The starting design is an antibody Fv, made of a heavy-chain variable domain (HC) and a light-chain variable domain (LC), posed against a SnoaL-like domain-containing protein from Rhodobacter. Residues marked HC or LC belong to the binder and all others to the target. Numbers simply count along each chain.

Target: MGKLDILRDWYDRVWIAGDLDAINDFFPQGTEATGIMPGLSLAPRDFAEFIPLMRSLVTDLRYEVLRHAEGDDWLWALLRFQGKTRRDHRPIDVSSQVAVRFTGDRFAEAYNMTDMITFFEQIGALPEQAMALCLMGEQLR

Starting design: VH: QVQLVESGGGLVKPGGSLRLSCVSSGFDLEYFPISWVRQAPGGGLEWVANIRLQDGKIYYVDSVKGRFTSSRDNTKNSLFLQLNSLRAEDTGIYYCTRRFLFSDNWGQGTLVTVSS VL: DVVLTQSPLSLPVILGQPASISCRSSQSLLDDSGNNYLNWFQQRPGQSPRRLIYKASNRDSGVPERFSGSGSGTDFTLEISRVEAEDVGIYYCMQDLEHTYTFGQGTKVEIK

Predicted starting complex, target first:
């Protein structure tokens, strides 16, 4: 099974289907991810809390792999995530990048960079144009 | 915004029953691990039940197994704790709590008094 | 069952001075991923408990920087670098390594 197929299986089973018991199929015990939350290493148990939190904000979640590249043990992918806000059913449309190092068919480390500013604007947690406001000197208190 | 509100406490005789409720607002209960914790007179904390999010399995402290049963109604955003065969040592303030990786939330608690 | 033992059980403190509370576990709280599943809670008078520290050393959101946690395996410490009046209350350690959680006995912190 190729690296991209494994990454798609991760999103399909864990994020789309919400199958939290599948997390250990991708992140075995004794393995952790870095770079997802500032200052934290996320073990499989931590994903079991983090994923439901994110899924509590959205419905109809789907994704598309726009680009990908492989080298040695690594896979990089550019993704588009779409869905609706759970509260008022407004569109969600954000980009994400992930870099994953594999050991065999499993993740050894993973780095994710998702456009969270746009996501927070779309769910109503930030004002529209938050990035532009901040660049122009506004403090969003 | 996020709130947990416990209710259903009261005075009951040993061997009696009570049903506690925890109503959440500002979040959907089904997406978070929830626990029941009680506090004895004099301050000690004891977890009572832990609802595992992954499979919904409920773990109870040994002293309440077979006597207490927790359940959830997602349509009412509510968690319940049925307290049966109550004993004096079950007296305390009962909290429901939502535990996050980097944050937690607690209700104000509901008082259960088991006394002759 | 995992037993957590706190020391001291009563801790008089002086405003502006450091304070320290120890928690010892009857078994290791370190998992295969290198995480220590030891938490610290604060309960101010008349309030519900509040988590301060998770995974031994990580501050919860909104917890002041004067609180820090350390330790690994079986021995853990909560430190307050400069005690403030609002820090009065009872502090508990708690383990959540598996599905059955336990608390320490509590440490009552009072201003002298």
């Amino acid at each position: 099974m190729g690296k991209l197929d494994i990454l798609r299986d991760w999103y399909d089973r864990v994020w789309i289907a919400g199958d939290l018991d599948a997390i250990n199929d991708f992140f075995p015990q004794g393995t952790e991810a870095t770079g997802i939350m500032p200052g934290l290493s996320l073990a499989p148990r931590d994903f079991a809390e983090f994923i439901p939190l994110m899924r509590s904000l959205v419905t109809d979640l789907r994704y598309e792999v726009l680009r990908h590249a492989e080298g040695d043990d690594w896979l990089w992918a550019l993704l588009r995530f779409q869905g609706k806000t759970r509260r008022d059913h407004r569109p969600i449309d954000v980009s994400s990048q992930v870099a994953v190092r594999f050991t065999g068919d499993r993740f050894a480390e993973a780095y994710n960079m998702t456009d969270m500013i746009t996501f927070f604007e779309q769910i109503g947690a930030l004002p529209e144009q938050a990035m532009a406001l901040c660049l122009m000197g506004e403090q969003l208190r | 915004q996020v709130q947990l509100v416990e209710s259903g406490g009261g005075l009951v005789k040993p061997g009696g029953s009570l049903r506690l409720s925890c109503v959440s607002s500002g979040f959907d209960l089904e997406y978070f691990p929830i626990s029941w914790v009680r506090q004895a007179p004099g301050g000690g904390l004891e977890w009572v039940a832990n609802i595992r999010l992954q499979d919904g399995k409920i773990y109870y402290v040994d002293s309440v197994k077979g006597r207490f049963t927790s359940s959830r109604d997602n349509t009412k955003n509510s968690l319940f704790l049925q307290l049966n065969s109550l004993r004096a040592e079950d007296t305390g303030i009962y909290y429901c709590t939502r535990r996050f990786l980097f944050s937690d939330n607690w209700g104000q608690g509901t008082l259960v008094t088991v006394s002759s | 069952d995992v037993v957590l033992t706190q020391s001291p059980l009563s801790l008089p403190v002086i405003l502006g001075q450091p304070a320290s509370i120890s928690c010892r576990s009857s078994q290791s709280l370190l998992d295969d991923s290198g995480n220590n599943y030891l938490n610290w809670f604060q309960q101010r008078p008349g309030q519900s408990p509040r988590r301060l520290i998770y995974k031994a050393s990580n501050r919860d959101s909104g917890v002041p920087e004067r609180f820090s946690g350390s330790g690994s395996g079986t021995d853990f410490t909560l430190e307050i670098s400069r005690v403030e009046a609002e820090d009065v209350g009872i502090y508990y350690c708690m383990q959540d390594l598996e599905h059955t959680y336990t608390f320490g006995q509590g440490t009552k912190v009072e201003i002298k």

HC covers a helical stretch of the target. HC Tyr31 rests on Pro52 and Ser56 and hydrogen-bonds Arg86, while HC Phe32 and HC Phe100 sit against Leu53. HC Leu101 lies on Asp46, and HC Phe102 on Met37. LC gathers around Arg45 through LC Tyr37, LC Asp96 and LC Leu97, and LC Lys55 pairs with Asp46. All of these structures, and every outcome below, are computed rather than measured, so whether any candidate truly binds is unknown.

What does the mutation HC arginine 99 to isoleucine do in the CDR-H3 loop?

Result: this candidate is a better predicted binder than the start and becomes the current lead. HC Arg99 forms a salt bridge with Glu49 but also sits close to Arg45, a like charge. HC Ile99 has no steady contact of its own, while neighbouring HC Leu101 now reaches Glu49. Relief from the repulsion may outweigh the lost salt bridge.

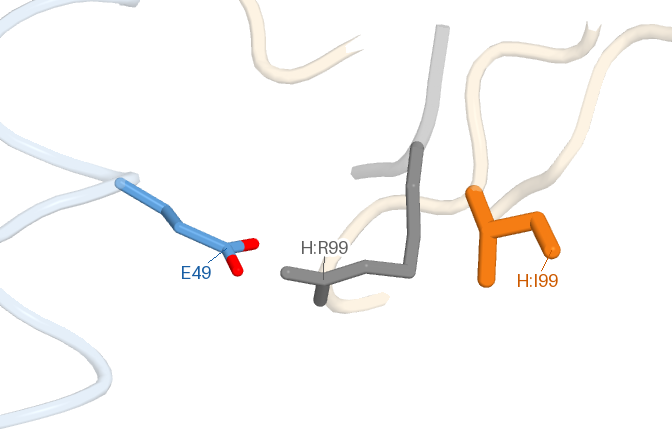
HC arginine 99 to isoleucine near Glu49, with the old side chain gray, the new one orange and the target blue. Here and below, any dashes link polar atoms that lie close in one sampled model; some don't hold up in repeat predictions, and the text doesn't count them.

Next in the same loop, how does HC phenylalanine 100 to leucine fare?

Result: it scores below the current lead on predicted binding, so the lead stays. HC Phe100 lies against Glu49 and Leu53; HC Leu100 makes only slight contact with either. The smaller, non-aromatic side chain probably fills this spot less well.

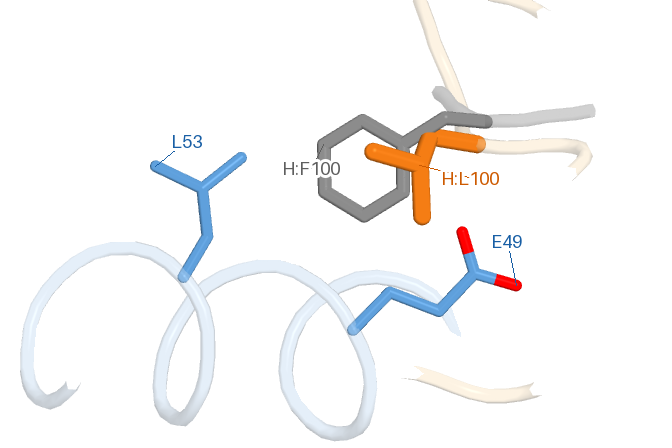
HC phenylalanine 100 to leucine, beside Glu49 and Leu53.

On the light chain, what follows from LC aspartate 32 to proline in CDR-L1?

Result: predicted binding is essentially unchanged, and the current lead stays. Aspartate and proline both rest on Gln29, and neither forms a polar bond there. The charge at this position seems to matter little.

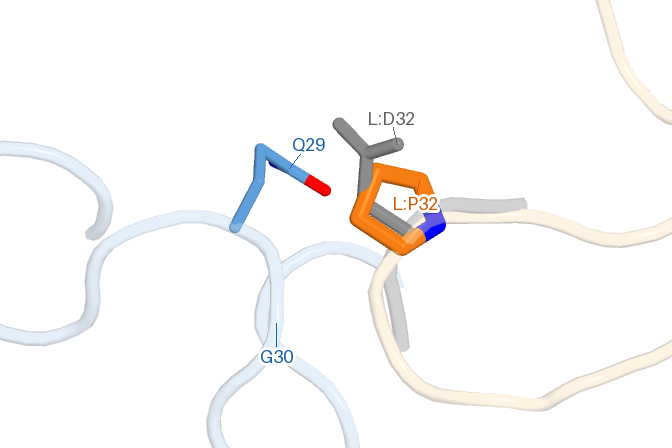
LC aspartate 32 to proline, near Gln29 and Gly30.

And if LC glutamate 98, in CDR-L3, becomes arginine?

Result: the candidate ranks level with the current lead, which stays. Despite the reversed charge, both side chains only graze Arg45. A residue this marginal probably has little influence either way.

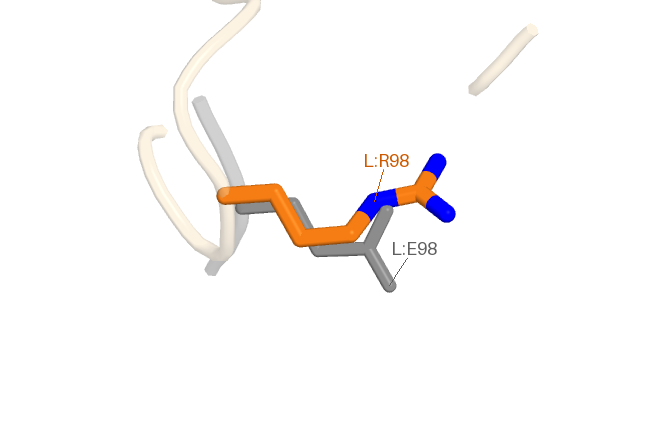
LC glutamate 98 to arginine.

What if four mutations arrive together: HC tyrosine 31 to aspartate, HC aspartate 55 to asparagine, LC tyrosine 37 to phenylalanine and LC aspartate 96 to glutamate?

Result: the modelled interaction gets much weaker, and the current lead stays. HC Tyr31 touches Pro52, Arg55, Ser56 and Arg86, and hydrogen-bonds Arg86; HC Asp31 keeps only Ser56. LC Glu96 retains its backbone hydrogen bond to Arg45 but loses the salt bridge. LC Phe37 still covers Arg45, and HC position 55 has no steady contact before or after. Losing the tyrosine ring is a likely contributor, but the shares cannot be separated.

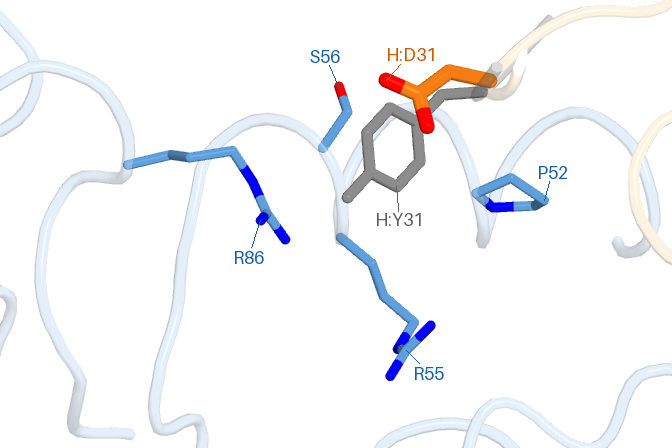
HC tyrosine 31 to aspartate, with Pro52, Arg55, Ser56 and Arg86.

How does another group of four do: HC tyrosine 31, LC serine 33 and LC tyrosine 54 each to arginine, plus LC tyrosine 37 to phenylalanine?

Result: this is a far poorer predicted binder, and the current lead stays. The model cannot place the complex reliably, so there are no new contacts to read. In the lead, HC Tyr31 spans Pro52 to Arg86, LC Ser33 touches Glu32, LC Tyr37 covers Arg45 and LC Tyr54 grazes Leu40. Arginine beside Arg86 could be repelled, though the group hides each mutation's share.

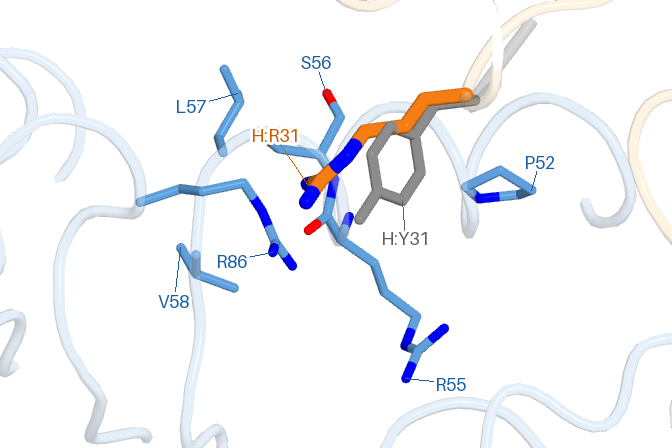
HC tyrosine 31 to arginine, laid onto the earlier design's pose near Pro52, Arg55, Ser56, Leu57, Val58 and Arg86.

What does HC tyrosine 31 to phenylalanine, a mutation that removes just one hydroxyl, do on its own?

Result: the modelled interaction gets stronger, and this candidate becomes the current lead. The hydrogen bond to Arg86 disappears, yet HC Phe31 still covers Pro52, Arg55, Ser56 and Arg86. The aromatic ring appears to be worth more here than the hydroxyl.

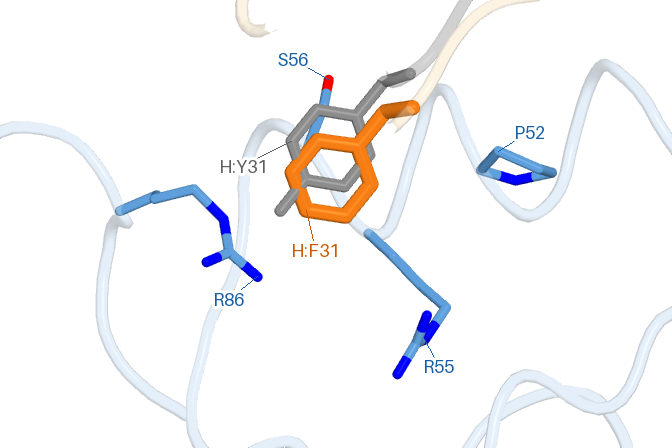
HC tyrosine 31 to phenylalanine, with Pro52, Arg55, Ser56 and Arg86.

Back in CDR-H3, what happens with HC phenylalanine 100 to histidine?

Result: it scores above the previous lead on predicted binding and takes its place. HC His100 keeps the contacts with Glu49 and Leu53, and its side chain adds a hydrogen bond to the backbone of Glu49. An aromatic ring that is also polar plausibly suits this spot, where a helix backbone lies beside a greasy leucine.

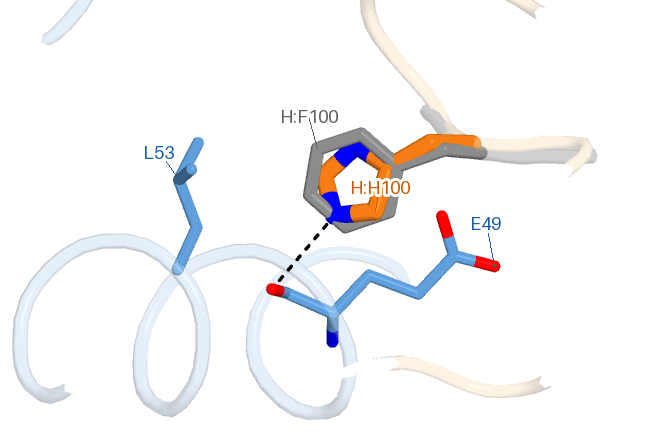
HC phenylalanine 100 to histidine, beside Glu49 and Leu53.

What comes of combining HC phenylalanine 31 to isoleucine, HC phenylalanine 32 to serine, LC asparagine 35 to glycine and LC leucine 97 to valine?

Result: predicted binding falls a long way, and the current lead stays. HC Ile31 keeps only Pro52, and HC Ser32 loses both Leu53 and Ser56. LC Gly35 gives up a faint touch on Glu32 and Ala43, while LC Val97 keeps its backbone hydrogen bond to Arg45. The loss of two aromatic rings is the likeliest reason, though the group does not prove it.

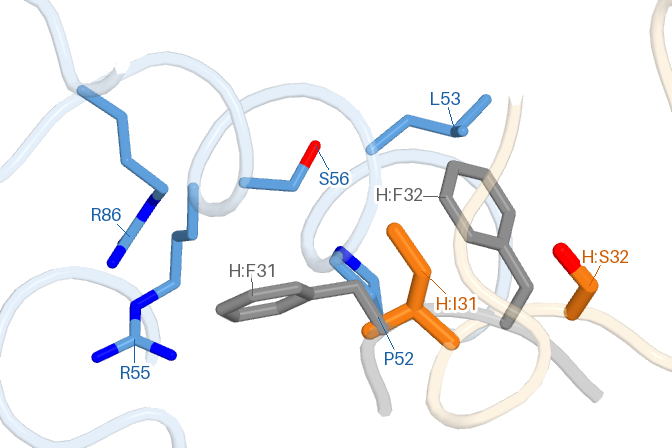
HC phenylalanine 31 to isoleucine and HC phenylalanine 32 to serine, with Pro52, Leu53, Arg55, Ser56 and Arg86.

How does the design take HC phenylalanine 32 to tyrosine, HC leucine 101 to alanine, HC phenylalanine 102 to asparagine and LC tyrosine 37 to phenylalanine, all at once?

Result: the candidate lands far below the current lead on predicted binding, and the lead stays. Again the model finds no trustworthy placement. In the lead, HC Leu101 lies on Asp46, and HC Phe102 nestles among Met37, Leu40, Phe50 and Leu53. Alanine is smaller and asparagine more polar, so a weaker greasy contact is plausible, but no single mutation can be blamed.

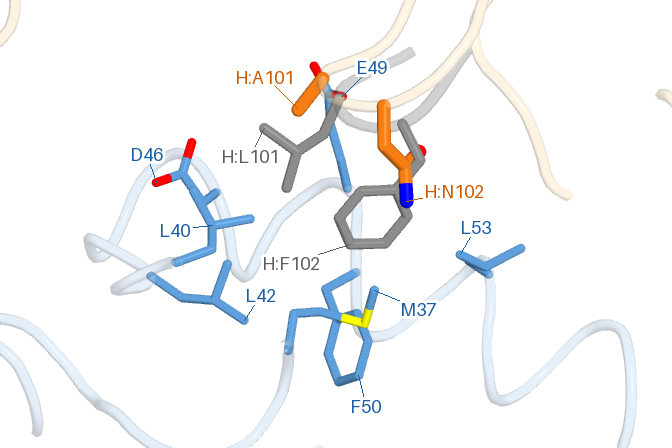
HC leucine 101 to alanine and HC phenylalanine 102 to asparagine, laid onto the earlier design's pose near Met37, Leu40, Leu42, Asp46, Glu49, Phe50 and Leu53.

Can a different greasy side chain serve in CDR-H1, with HC phenylalanine 31 to leucine?

Result: this single mutation makes a far poorer predicted binder, and the current lead stays. HC Leu31 holds on to Ser56 but loses Pro52, Arg55 and Arg86. Being greasy seems not to be enough; the broad, flat ring looks important.

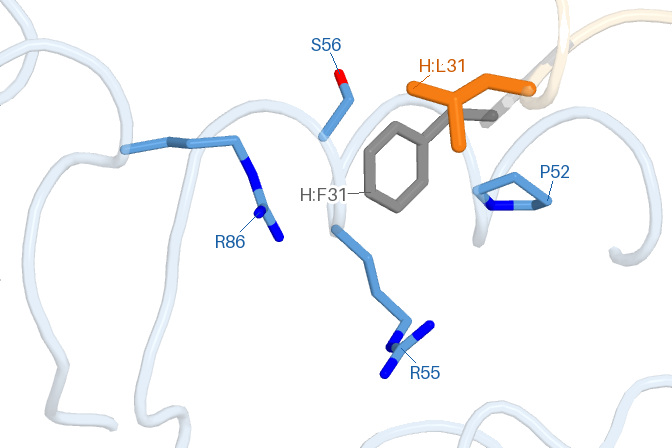
HC phenylalanine 31 to leucine, with Pro52, Arg55, Ser56 and Arg86.

What about its neighbour, HC phenylalanine 32 to isoleucine?

Result: the modelled interaction gets weaker, and the current lead stays. HC Phe32 sits on Leu53 and Ser56, whereas HC Ile32 only brushes Leu53. Isoleucine probably reaches less of this surface than the ring does.

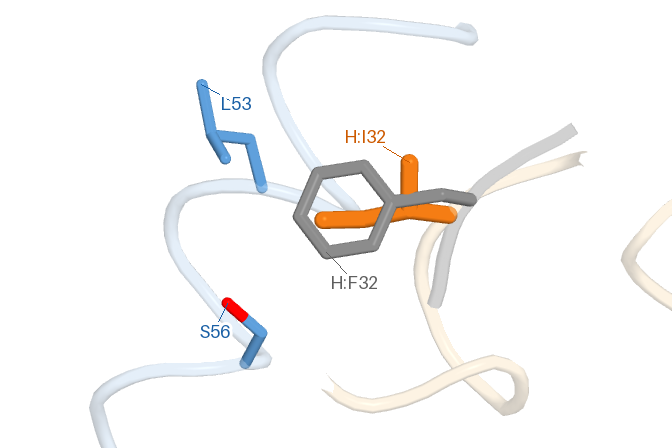
HC phenylalanine 32 to isoleucine, beside Leu53 and Ser56.

In CDR-L1, what does LC serine 33 to aspartate change?

Result: hardly anything in predicted binding, so the current lead stays. The serine side chain hydrogen-bonds the backbone of Gly30; LC Asp33 loses that bond and grazes Gln29, Ala43 and Arg45. LC Asp96 also drops its salt bridge with Arg45. Why these losses cost nothing is not clear from the contacts.

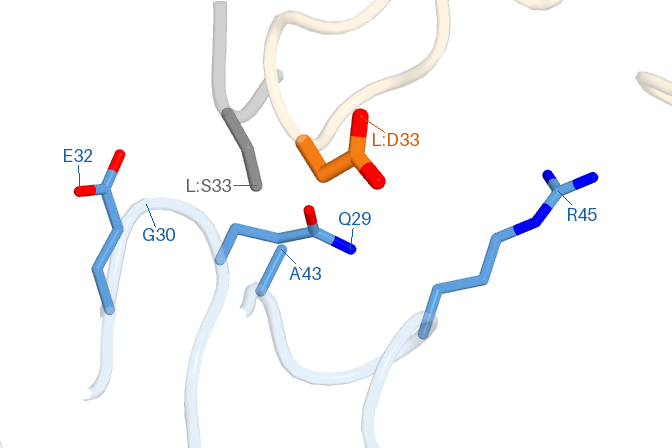
LC serine 33 to aspartate, near Gln29, Gly30, Glu32, Ala43 and Arg45.

Does the ring matter at LC position 37, where tyrosine becomes glutamine?

Result: the candidate is on a par with the current lead, which stays. LC Gln37 still lies against Arg45, as the tyrosine does. An aromatic ring seems unnecessary here.

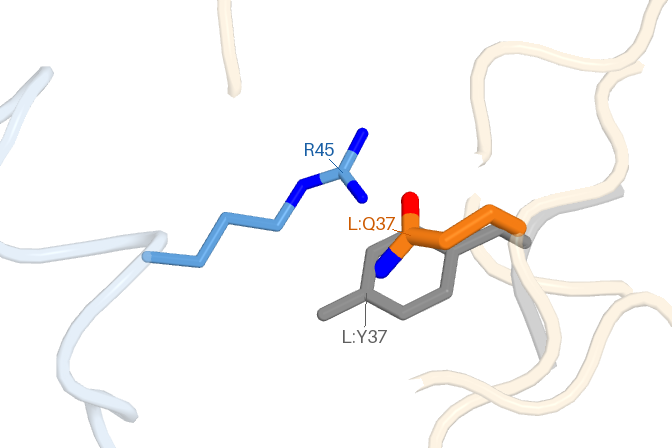
LC tyrosine 37 to glutamine, beside Arg45.

What do HC proline 33 to lysine, HC phenylalanine 102 to leucine, LC serine 33 to aspartate and LC tyrosine 37 to arginine do as a set?

Result: together they give a better predicted binder, which becomes the current lead. LC Asp33 now hydrogen-bonds the backbones of Gly30 and Arg45 and touches Ala43 and Pro44. LC Asp31 gains a salt bridge with Arg45, while LC Asp96 loses its own. LC Arg37 stays against Arg45 despite the like charge. HC Leu102 keeps Met37 and Leu53 but gives up Leu40 and Phe50, and HC Lys33 makes no steady contact. The added acid beside Arg45 may help, but the gain belongs to the set.

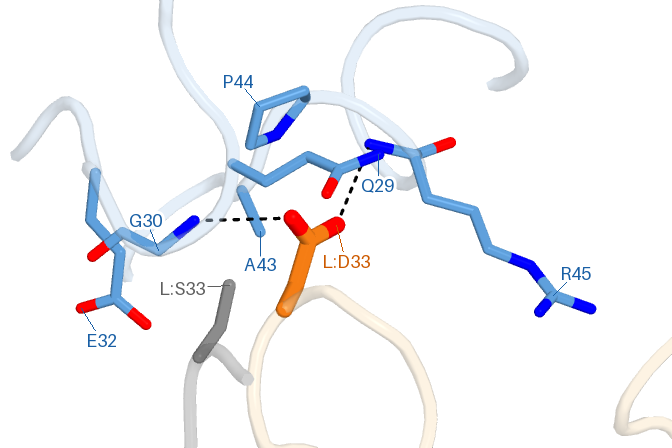
LC serine 33 to aspartate within the four-mutation set, near Gln29, Gly30, Glu32, Ala43, Pro44 and Arg45.

Near acidic Asp46, how does HC leucine 101 to lysine perform?

Result: predicted binding drops sharply, and the current lead stays. On paper HC Lys101 gains a salt bridge with Asp46 and a hydrogen bond to the backbone of Ser41, and it keeps its own backbone bond to Glu49. It loses leucine's packing against Glu49, and several LC contacts around Gly30 and Arg45 shift. The contacts alone do not account for so large a fall; a charge in a partly greasy spot may be costly.

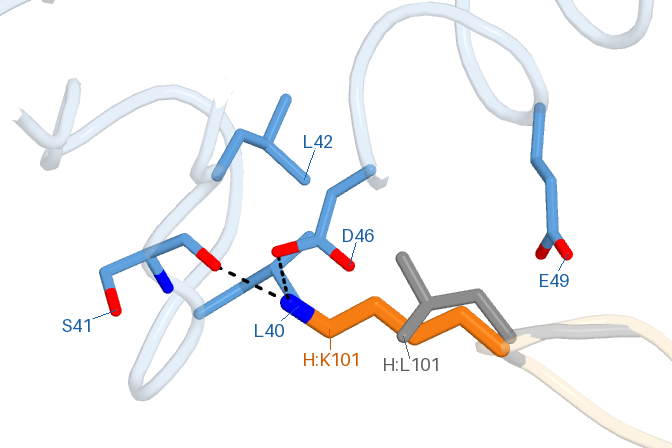
HC leucine 101 to lysine, near Leu40, Ser41, Leu42, Asp46 and Glu49.

And what does HC histidine 100 to tyrosine do?

Result: it scores below the current lead on predicted binding, and the lead stays. HC Tyr100 still covers Glu49 and Leu53 but lacks histidine's hydrogen bond to the Glu49 backbone. That missing bond is a plausible reason.

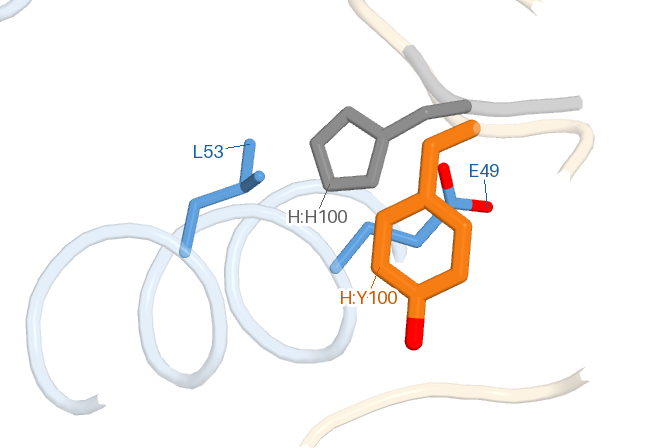
HC histidine 100 to tyrosine, beside Glu49 and Leu53.

The best design overall is therefore the four-mutation set built on HC Ile99, HC Phe31 and HC His100. It is a far better predicted binder than the start.

Final design: VH: QVQLVESGGGLVKPGGSLRLSCVSSGFDLEFFKISWVRQAPGGGLEWVANIRLQDGKIYYVDSVKGRFTSSRDNTKNSLFLQLNSLRAEDTGIYYCTRIHLLSDNWGQGTLVTVSS VL: DVVLTQSPLSLPVILGQPASISCRSSQSLLDDDGNNRLNWFQQRPGQSPRRLIYKASNRDSGVPERFSGSGSGTDFTLEISRVEAEDVGIYYCMQDLEHTYTFGQGTKVEIK

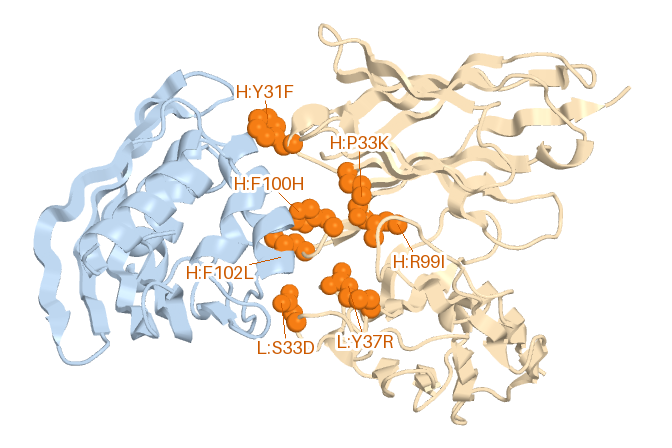
The whole final complex, target pale blue and binder pale orange, with the side chains that differ from the start as orange spheres.

What does this target want from a binder? The predictions favor aromatic rings from CDR-H1 over the Pro52 to Ser56 helix. At HC 31, phenylalanine beats tyrosine, and leucine alone is far poorer. At HC 32, phenylalanine beats isoleucine. HC 100 wants a ring that can also hydrogen-bond the Glu49 backbone: histidine is predicted to do better than phenylalanine or tyrosine, and leucine trails phenylalanine. HC 101 favors leucine, and lysine is best avoided even with Asp46 nearby. At HC 99, uncharged isoleucine is preferred to an arginine facing Arg45.

Around Arg45, acidic LC side chains look useful, but the evidence is softer. Aspartate at LC 33 is neutral alone and helps only as part of a set, as do arginine at LC 37 and leucine at HC 102. LC 32, LC 37 and LC 98 tolerate the single changes tried, so they offer room for other needs.